# Mutating a minibinder against Cu-Zn superoxide dismutase

The target is a bacterial Cu-Zn superoxide dismutase.

Target sequence: MSKSGSSVVGIAVFTANDNVITLVIEIENVSPGLHAVHIHKTGDCCSDDAKSAGGHWNPTNEPHGKWGVPPFHSGDIGNINVGSDGVGRLELTTKDRWSIGGSPETNVLGKAIIVHAGGDDFKSQPSGDAGKRIGCGVIASEQ

Starting binder: MVYYAQFAPDAELLPIELDGETYYVYFRKRKGSRFALFNEKEPFFLSREEGKEFKKEFNRLLDSEEERKRYAREFFKGSRAFRKALR

Predicted structure:
């Protein structure tokens, strides 16, 4: 859902090959530049500002950081680079931080993916100073 | 099963069968210019140019789900980019 008055749209797709999880996300109608993407702990996109989704998903109790450079939240996906056409895409693969339907400490189902108005600076606590939540989607299944 | 999150209130998934496998076409029913095809193992997003081509016919067929499915199956079967992504 577009949030905080934005027009953000798109989809995040999670695929699995054994224990290796890949996220591919594409968004459009976003201002050019870097936009942070995080997984938030509560799969609730109902509020207009997406604060219903709560804070970053942080099952390992680590500080906010940069994906792949510990310490970092399991939800610290990073930045989508949005081009002049308002479209951005990001791909991320992990074998140890995420599962689909696994233990509560790795299971991404039922959490929220959030796109932010600004970029992630990879160091400010607790959220990388990424600004308002402009897109929110619950990670769910379809048959 | 497929696993996803969407950011659009008018986003839809159209199931199609390709070579015995069920895939889902992601599209927006009113203003879509970006499209994806995915199953539980393979995500594939159309390029801008492929999306422009797909959009023209796919949107023309909005009154018939079955014709949309037929067109989508033919389009992706003919897509070298999609077939490379499977391999």
């Amino acid at each position: 859902m577009s949030k905080s008055g934005s027009s953000v749209v798109g989809i995040a797709v999670f695929t699995a090959n054994d224990n290796v999880i890949t996220l591919v996300i594409e968004i459009e109608n976003v201002s050019p530049g870097l936009h942070a993407v995080h997984i938030h702990k509560t799969g609730d996109c109902c509020s207009d500002d997406a604060k219903s989704a709560g804070g970053h998903w942080n099952p390992t109790n680590e500080p906010h950081g940069k994906w792949g450079v510990p310490p970092f939240h399991s939800g610290d996906i990073g930045n989508i680079n949005v081009g002049s056409d308002g479209v951005g895409r990001l791909e991320l693969t992990t074998k140890d931080r995420w599962s689909i339907g696994g233990s509560p400490e790795t299971n991404v189902l039922g959490k929220a993916i959030i796109v932010h108005a600004g970029g992630d600076d990879f160091k400010s606590q607790p959220s990388g100073d990424a600004g308002k939540r402009i897109g929110c989607g619950v990670i769910a299944s379809e048959q | 099963m497929v696993y996803y999150a969407q950011f659009a209130p008018d986003a839809e998934l159209l199931p199609i069968e390709l070579d015995g496998e069920t895939y889902y076409v992601y599209f927006r029913k009113r203003k879509g210019s970006r499209f994806a095809l995915f199953n539980e193992k393979e995500p594939f997003f159309l390029s801008r140019e492929e999306g422009k081509e797909f959009k023209k016919e796919f949107n023309r067929l909005l009154d018939s789900e079955e014709e949309r499915k037929r067109y989508a199956r033919e389009f992706f079967k003919g897509s070298r980019a999609f077939r490379k992504a499977l391999r």

All structures and outcomes here are computed predictions, not laboratory measurements.

## 1. Y3D/A5R/R28W/F38L

With Y3D/A5R/R28W/F38L in the binder, computed binding goes down sharply. In the starting design, our baseline, Y3 lies against target I100 and S141, A5 against G137 and I139, R28 against V9, and F38 against I11 and V13. The mutant cannot be placed reliably. New charges on this largely nonpolar surface are plausible culprits, but no mutation is isolated.

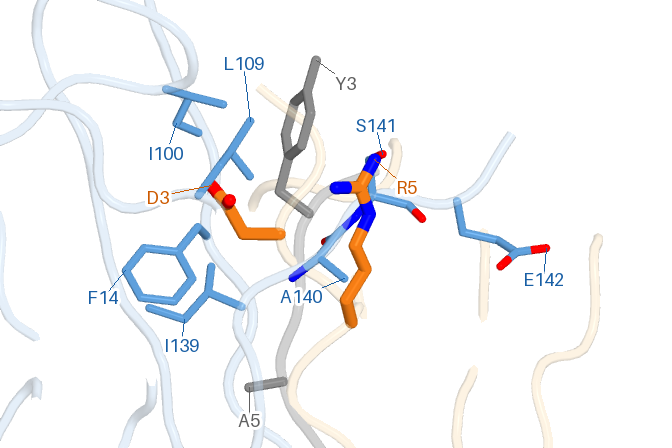
Y3D and A5R laid onto the baseline pose near target I100 and I139, with old side chains gray, new ones orange and target residues blue. In every panel, a dashed line is a polar contact in that particular model; some don't hold up in repeat predictions, and the text doesn't count them.

## 2. A5E

A5E alone is expected to hurt badly. Binder A5 forms a backbone hydrogen bond with target A12 and fits against G137 and I139. With glutamate, no dependable complex emerges, suggesting that this spot cannot accommodate a longer, charged side chain.

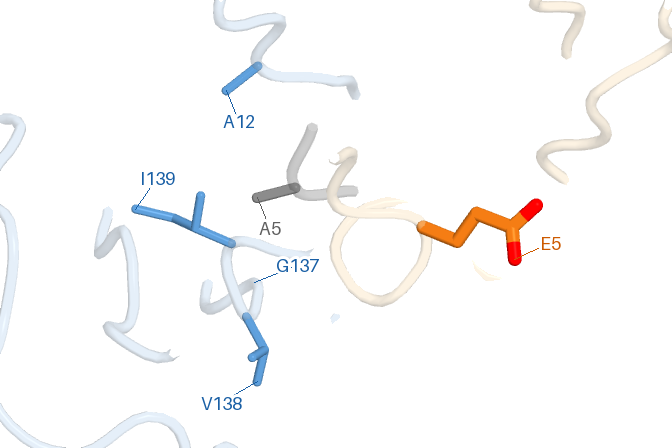
A5E overlaid on the baseline pose, beside target A12, G137 and I139.

## 3. F7Y

F7Y makes the modelled interface deteriorate severely. Binder F7 reaches from a loop into a hydrophobic pocket that includes target I25, I27, I113 and V115. Tyrosine keeps most contacts and adds a hydrogen bond to the I113 backbone. Burying its hydroxyl may cost more, through crowding or lost hydration, than that bond repays.

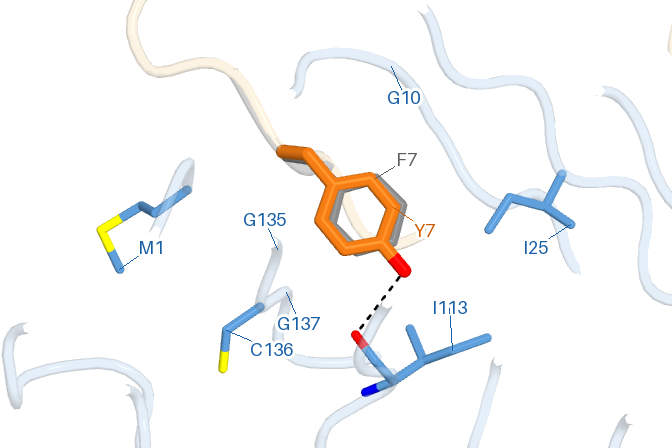
F7Y among target I25, I113 and C136.

## 4. Y3L/A5M/F7L/F38L

Computed binding drops steeply with Y3L/A5M/F7L/F38L. The binder loses the rings that meet target I100, the I113 pocket and I11/V13, while position 5 grows beside target G137. No trustworthy pose results. All the replacements are hydrophobic, so shape probably matters too, though the blame cannot be divided.

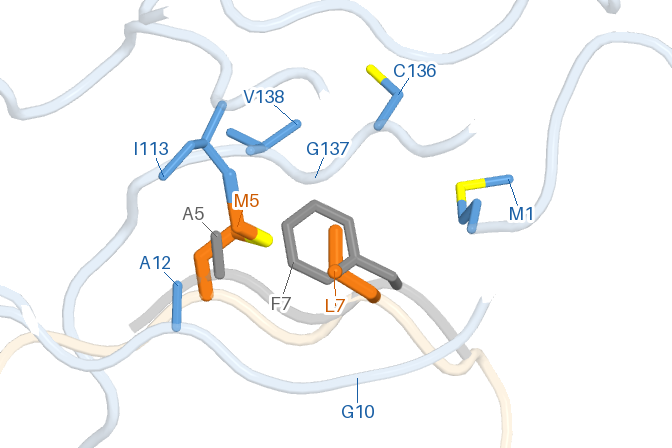
F7L and A5M near target A12, I113 and G137.

## 5. P43A

With P43A, the modelled interface improves greatly, and this becomes the baseline. The proline, in a binder strand, rests on target T15 and V24. Alanine only grazes V13 and T15, while nearby binder K41 gains a backbone hydrogen bond to target N17. Removing proline's rigid ring may let the strand and adjoining loop settle more comfortably.

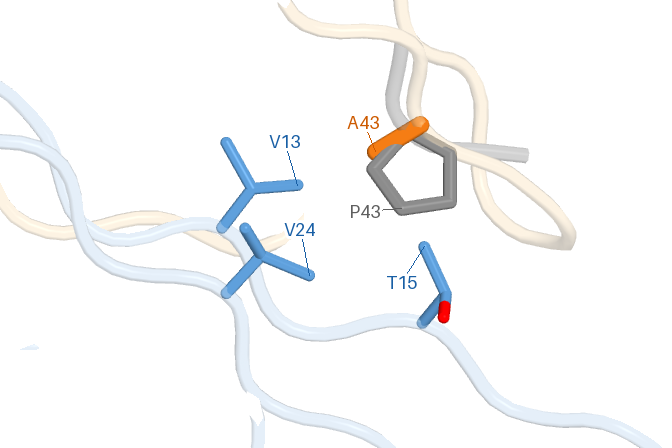
P43A beside target V13, T15 and V24.

## 6. F7Y/Y26G/R34E/F38Y

F7Y/Y26G/R34E/F38Y is expected to hurt severely, and leaves the binder's placement uncertain. F7Y is already damaging alone. In addition, glycine removes the ring covering target G10 and I11, R34E turns a salt bridge with target E26 into potential repulsion, and F38Y brings a hydroxyl toward target I11 and V13.

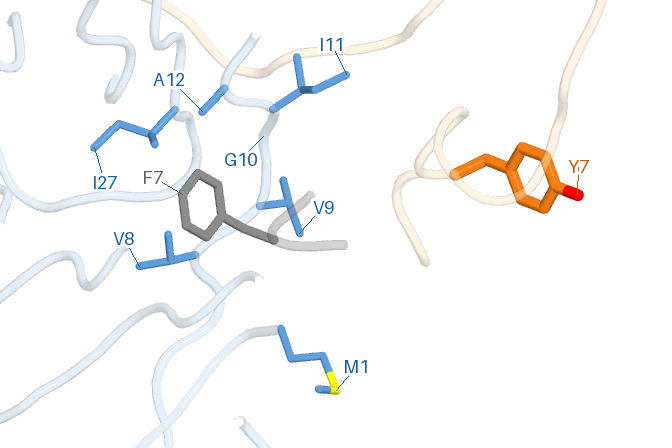
F7Y laid onto the baseline pose, near target V9, I11 and I27.

## 7. V2R/Y26M/K41Y/E42H

V2R/Y26M/K41Y/E42H sends computed binding far down. Binder R2 adds a salt bridge to target E142, but M26 loses contact with target G10, and Y41 lacks the hydrogen bond to target N17. Position 42 still only brushes target T15. Binder Y4 and F7 also lose target I11, and together these losses apparently outweigh the new charge pair.

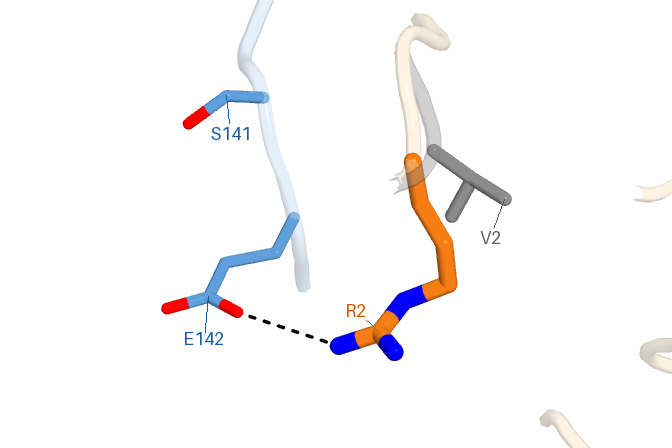
V2R beside target S141 and E142.

## 8. F45W

F45W leaves computed binding essentially unchanged and is not kept. From their binder strand, both rings cover target I11, V24, E26 and R89. There seems to be room for a larger aromatic, but little to gain.

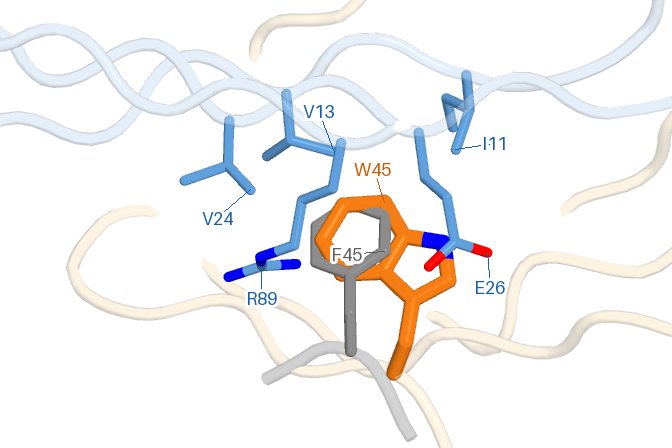
F45W against target I11, V24, E26 and R89.

## 9. R34I

R34I is expected to help, and joins P43A in the baseline. This binder loop position gives up its salt bridge with target E26 and instead nestles along E26, I27 and E28. Binder S33 gains a backbone hydrogen bond to target E28, and Y26 bonds to the target G10 backbone. A compact, branched side chain may seat the loop better, even between acidic residues.

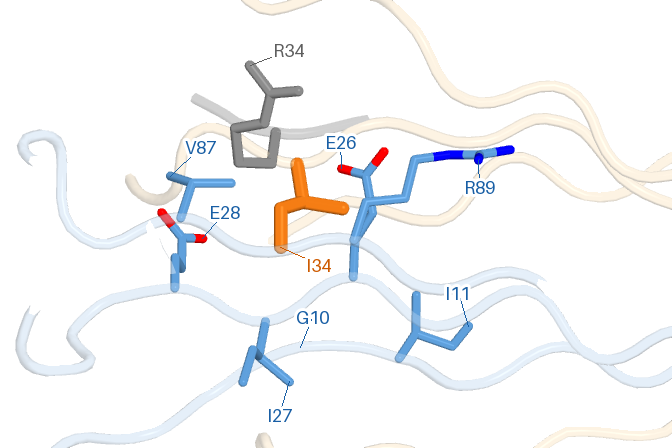
R34I alongside target E26, I27 and E28.

## 10. I34R/E42P/A43V/K77R

The modelled interface deteriorates drastically with I34R/E42P/A43V/K77R, and no reliable pose remains. I34R undoes the previous gain. Proline at 42 may constrain the binder loop near target T15, and valine adds bulk where A43 meets target V13. Binder K77 has no lasting target contact to lose. The individual effects cannot be separated.

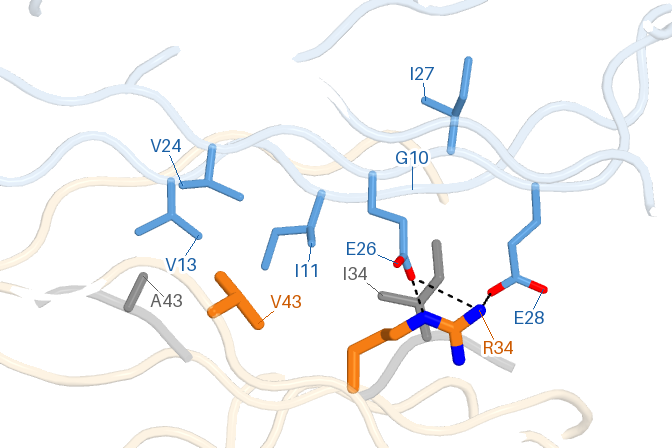
I34R and A43V with target V13, V24, E26 and E28.

## 11. F45L

Computed binding falls a long way with F45L. In the baseline, binder F45 spans target I11, V13, V24 and E26. Leucine keeps V24 and E26 and picks up R89, but no longer reaches I11 or V13. Since tryptophan is tolerated, this stretch of target sheet appears to need a broad aromatic face.

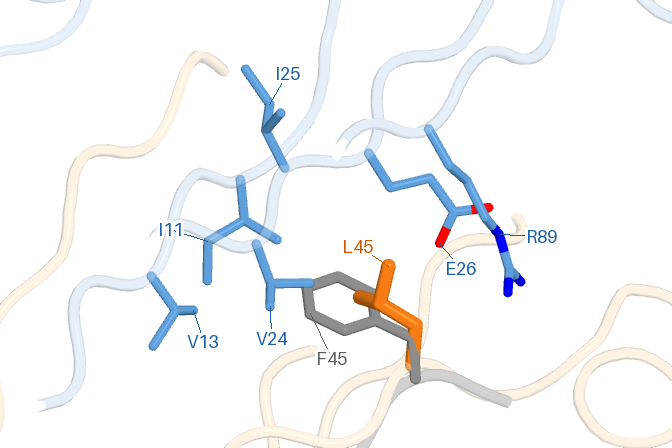
F45L over target I11, V13, V24 and E26.

## 12. S47E

S47E is expected to make little difference, so the baseline keeps serine. Binder S47 has no persistent target contact, whereas glutamate forms a salt bridge with target R89, which also gains backbone hydrogen bonds from binder F45 and L46. Binder Y26 loses its bond to target G10. The contacts look richer and do not readily explain the flat result.

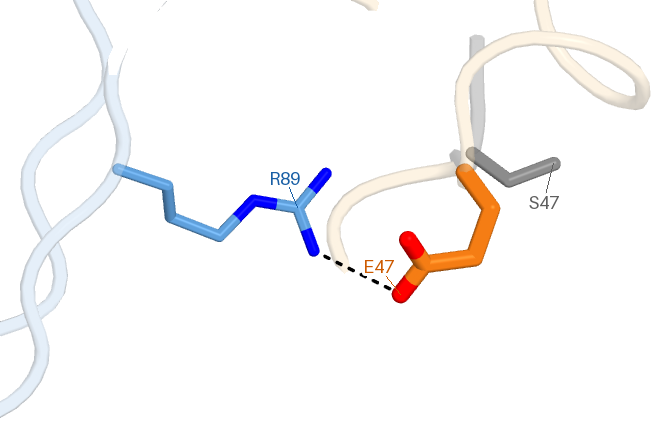
S47E next to target R89.

## 13. I34H

With I34H, computed binding goes down. Histidine hydrogen-bonds to target E26 and E28 but loses isoleucine's contact with I27. The bonds from binder S33 and Y26 that arrived in step 9 also vanish. As with arginine, polar pairing here seems less valuable than a close fit.

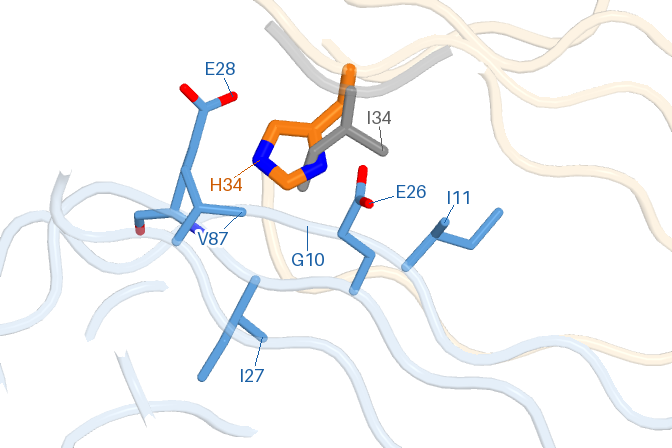
I34H facing target E26, I27 and E28.

## 14. Q6N

The modelled interface holds steady with Q6N, which is not carried forward. Both amides, in the binder's first strand, only skim target M1, G10, C136 and G137. Shortening such a lightly engaged side chain probably has little to disturb.

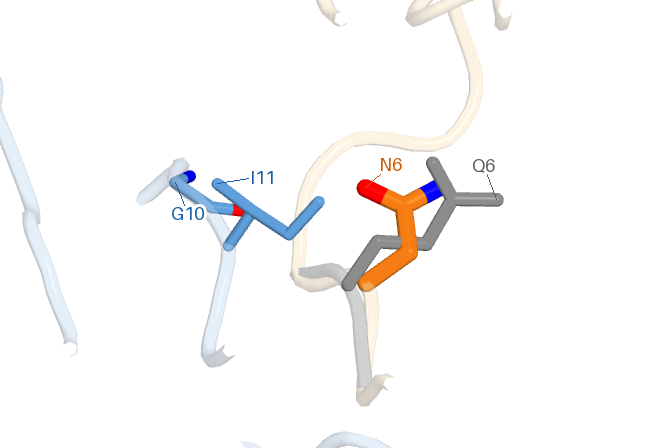
Q6N near target G10 and I11.

## 15. Y3G/F7E/R28V/I34E

Y3G/F7E/R28V/I34E is expected to hurt greatly, and yields no credible complex. Judging from the baseline, Y3G strips a ring from target I100, F7E puts charge in the hydrophobic pocket, R28V shortens the side chain against target V9, and I34E sets an acid beside target E26 and E28. Any of these could contribute.

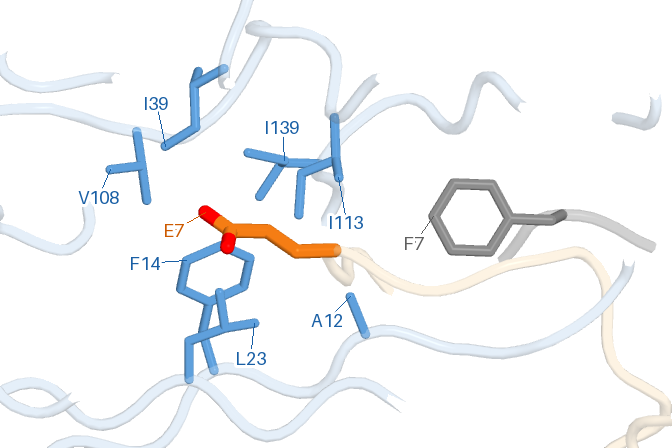
F7E superimposed on the baseline pose, with target A12, F14, I113 and I139.

## 16. M1R/Y4F/Y26V/S33Y

After M1R/Y4F/Y26V/S33Y, the modelled interface deteriorates sharply. Binder position 4 loses its hydrogen bond to target E142 and shifts from I11 to V13, while position 26 loses its bond to target G10. Binder R1 only grazes target Q143, and Y33 retains just its backbone bond to target E28. Binder F7 and F38 also part from target I11, suggesting a general loosening around that residue.

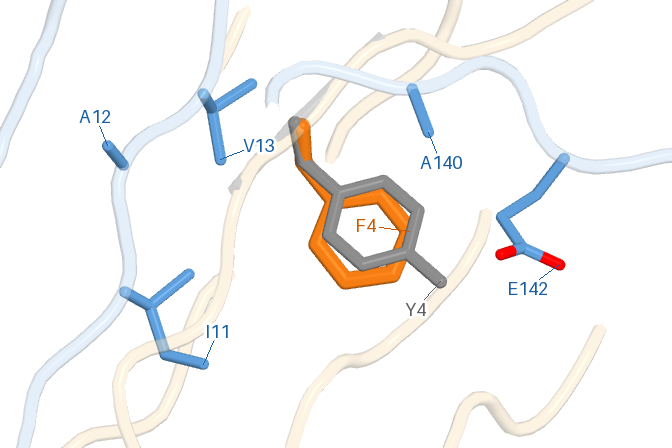
Y4F among target I11, V13, A140 and E142.

## 17. F7L/E42R/F75V/L86V

Computed binding goes up with F7L/E42R/F75V/L86V, and all four enter the baseline. Binder L7 keeps the backbone bonds to target M1 and G10 but no longer reaches I25, I27, I113 or V115. Meanwhile, binder A5 gains contact with target I113, and A8 forms a backbone bond with target G10.

A smaller residue at 7 may let the neighboring backbone sit closer. Still, F7L is never tested alone. Binder R42 hardly meets target T15, and helix positions 75 and 86 make no sustained target contact, but they could act indirectly.

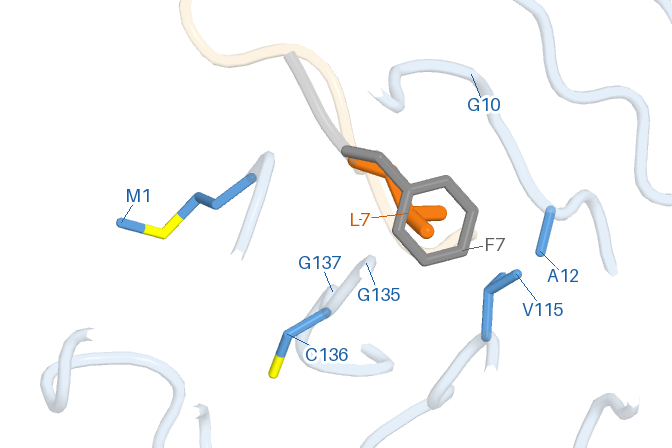
F7L with target M1, G10, V115 and C136.

## 18. A8S/Y24F/R28E/K41E

A8S/Y24F/R28E/K41E is expected to hurt, so the baseline stands. Binder S8 adds a hydrogen bond to target G10, F24 leans on target E142 and Q143, and E41 on target N17. However, R28E replaces a salt bridge to target E28 with neighboring negative charges, and binder Y4 loses its bond to target E142. These costs may exceed the gains.

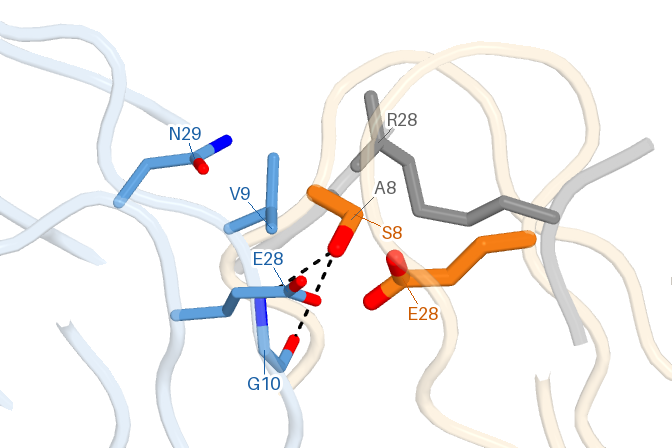
A8S and R28E near target V9, G10 and E28.

## What this target wants from a binder

The best design comes from step 17. It carries F7L/R34I/E42R/P43A/F75V/L86V, and its modelled interface is confidently placed and greatly improved over the start.

Final binder: MVYYAQLAPDAELLPIELDGETYYVYFRKRKGSIFALFNEKRAFFLSREEGKEFKKEFNRLLDSEEERKRYAREVFKGSRAFRKAVR

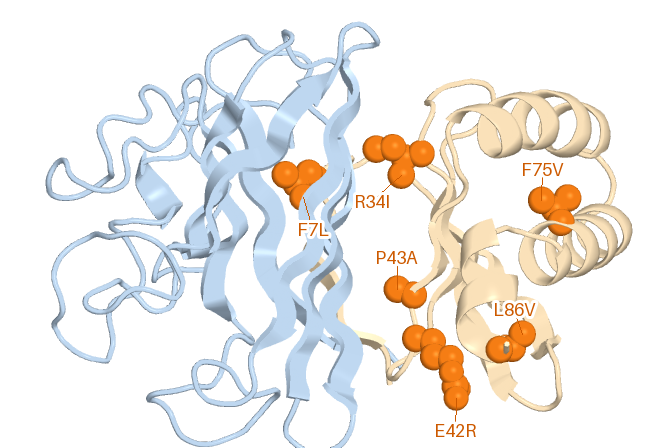
The whole final complex, with the target pale blue, the binder pale orange and side chains that differ from the start as orange spheres.

The predictions favor an interface built on binder residues 2 to 8, whose backbone pairs with target G10, A12, F14, A140 and E142. Within that stretch, they favor a small alanine at 5 and a purely nonpolar phenylalanine or leucine at 7.

Over the target's I11/V13/V24 surface, they favor an aromatic at binder position 45 and alanine over proline at 43. Binder Y3, Y4, Y26 and F38 also look worth keeping, although they are only changed in combinations. Beside target E26 and E28, isoleucine at binder position 34 beats arginine and histidine, while binder R28 supplies a complementary charge.

The predictions argue against glutamate at 5, tyrosine at 7, leucine at 45 and, less certainly, acids facing target E26 or E28. An extra salt bridge or hydrogen bond is often not enough: the favored designs combine well-fitted nonpolar side chains with intact backbone pairing.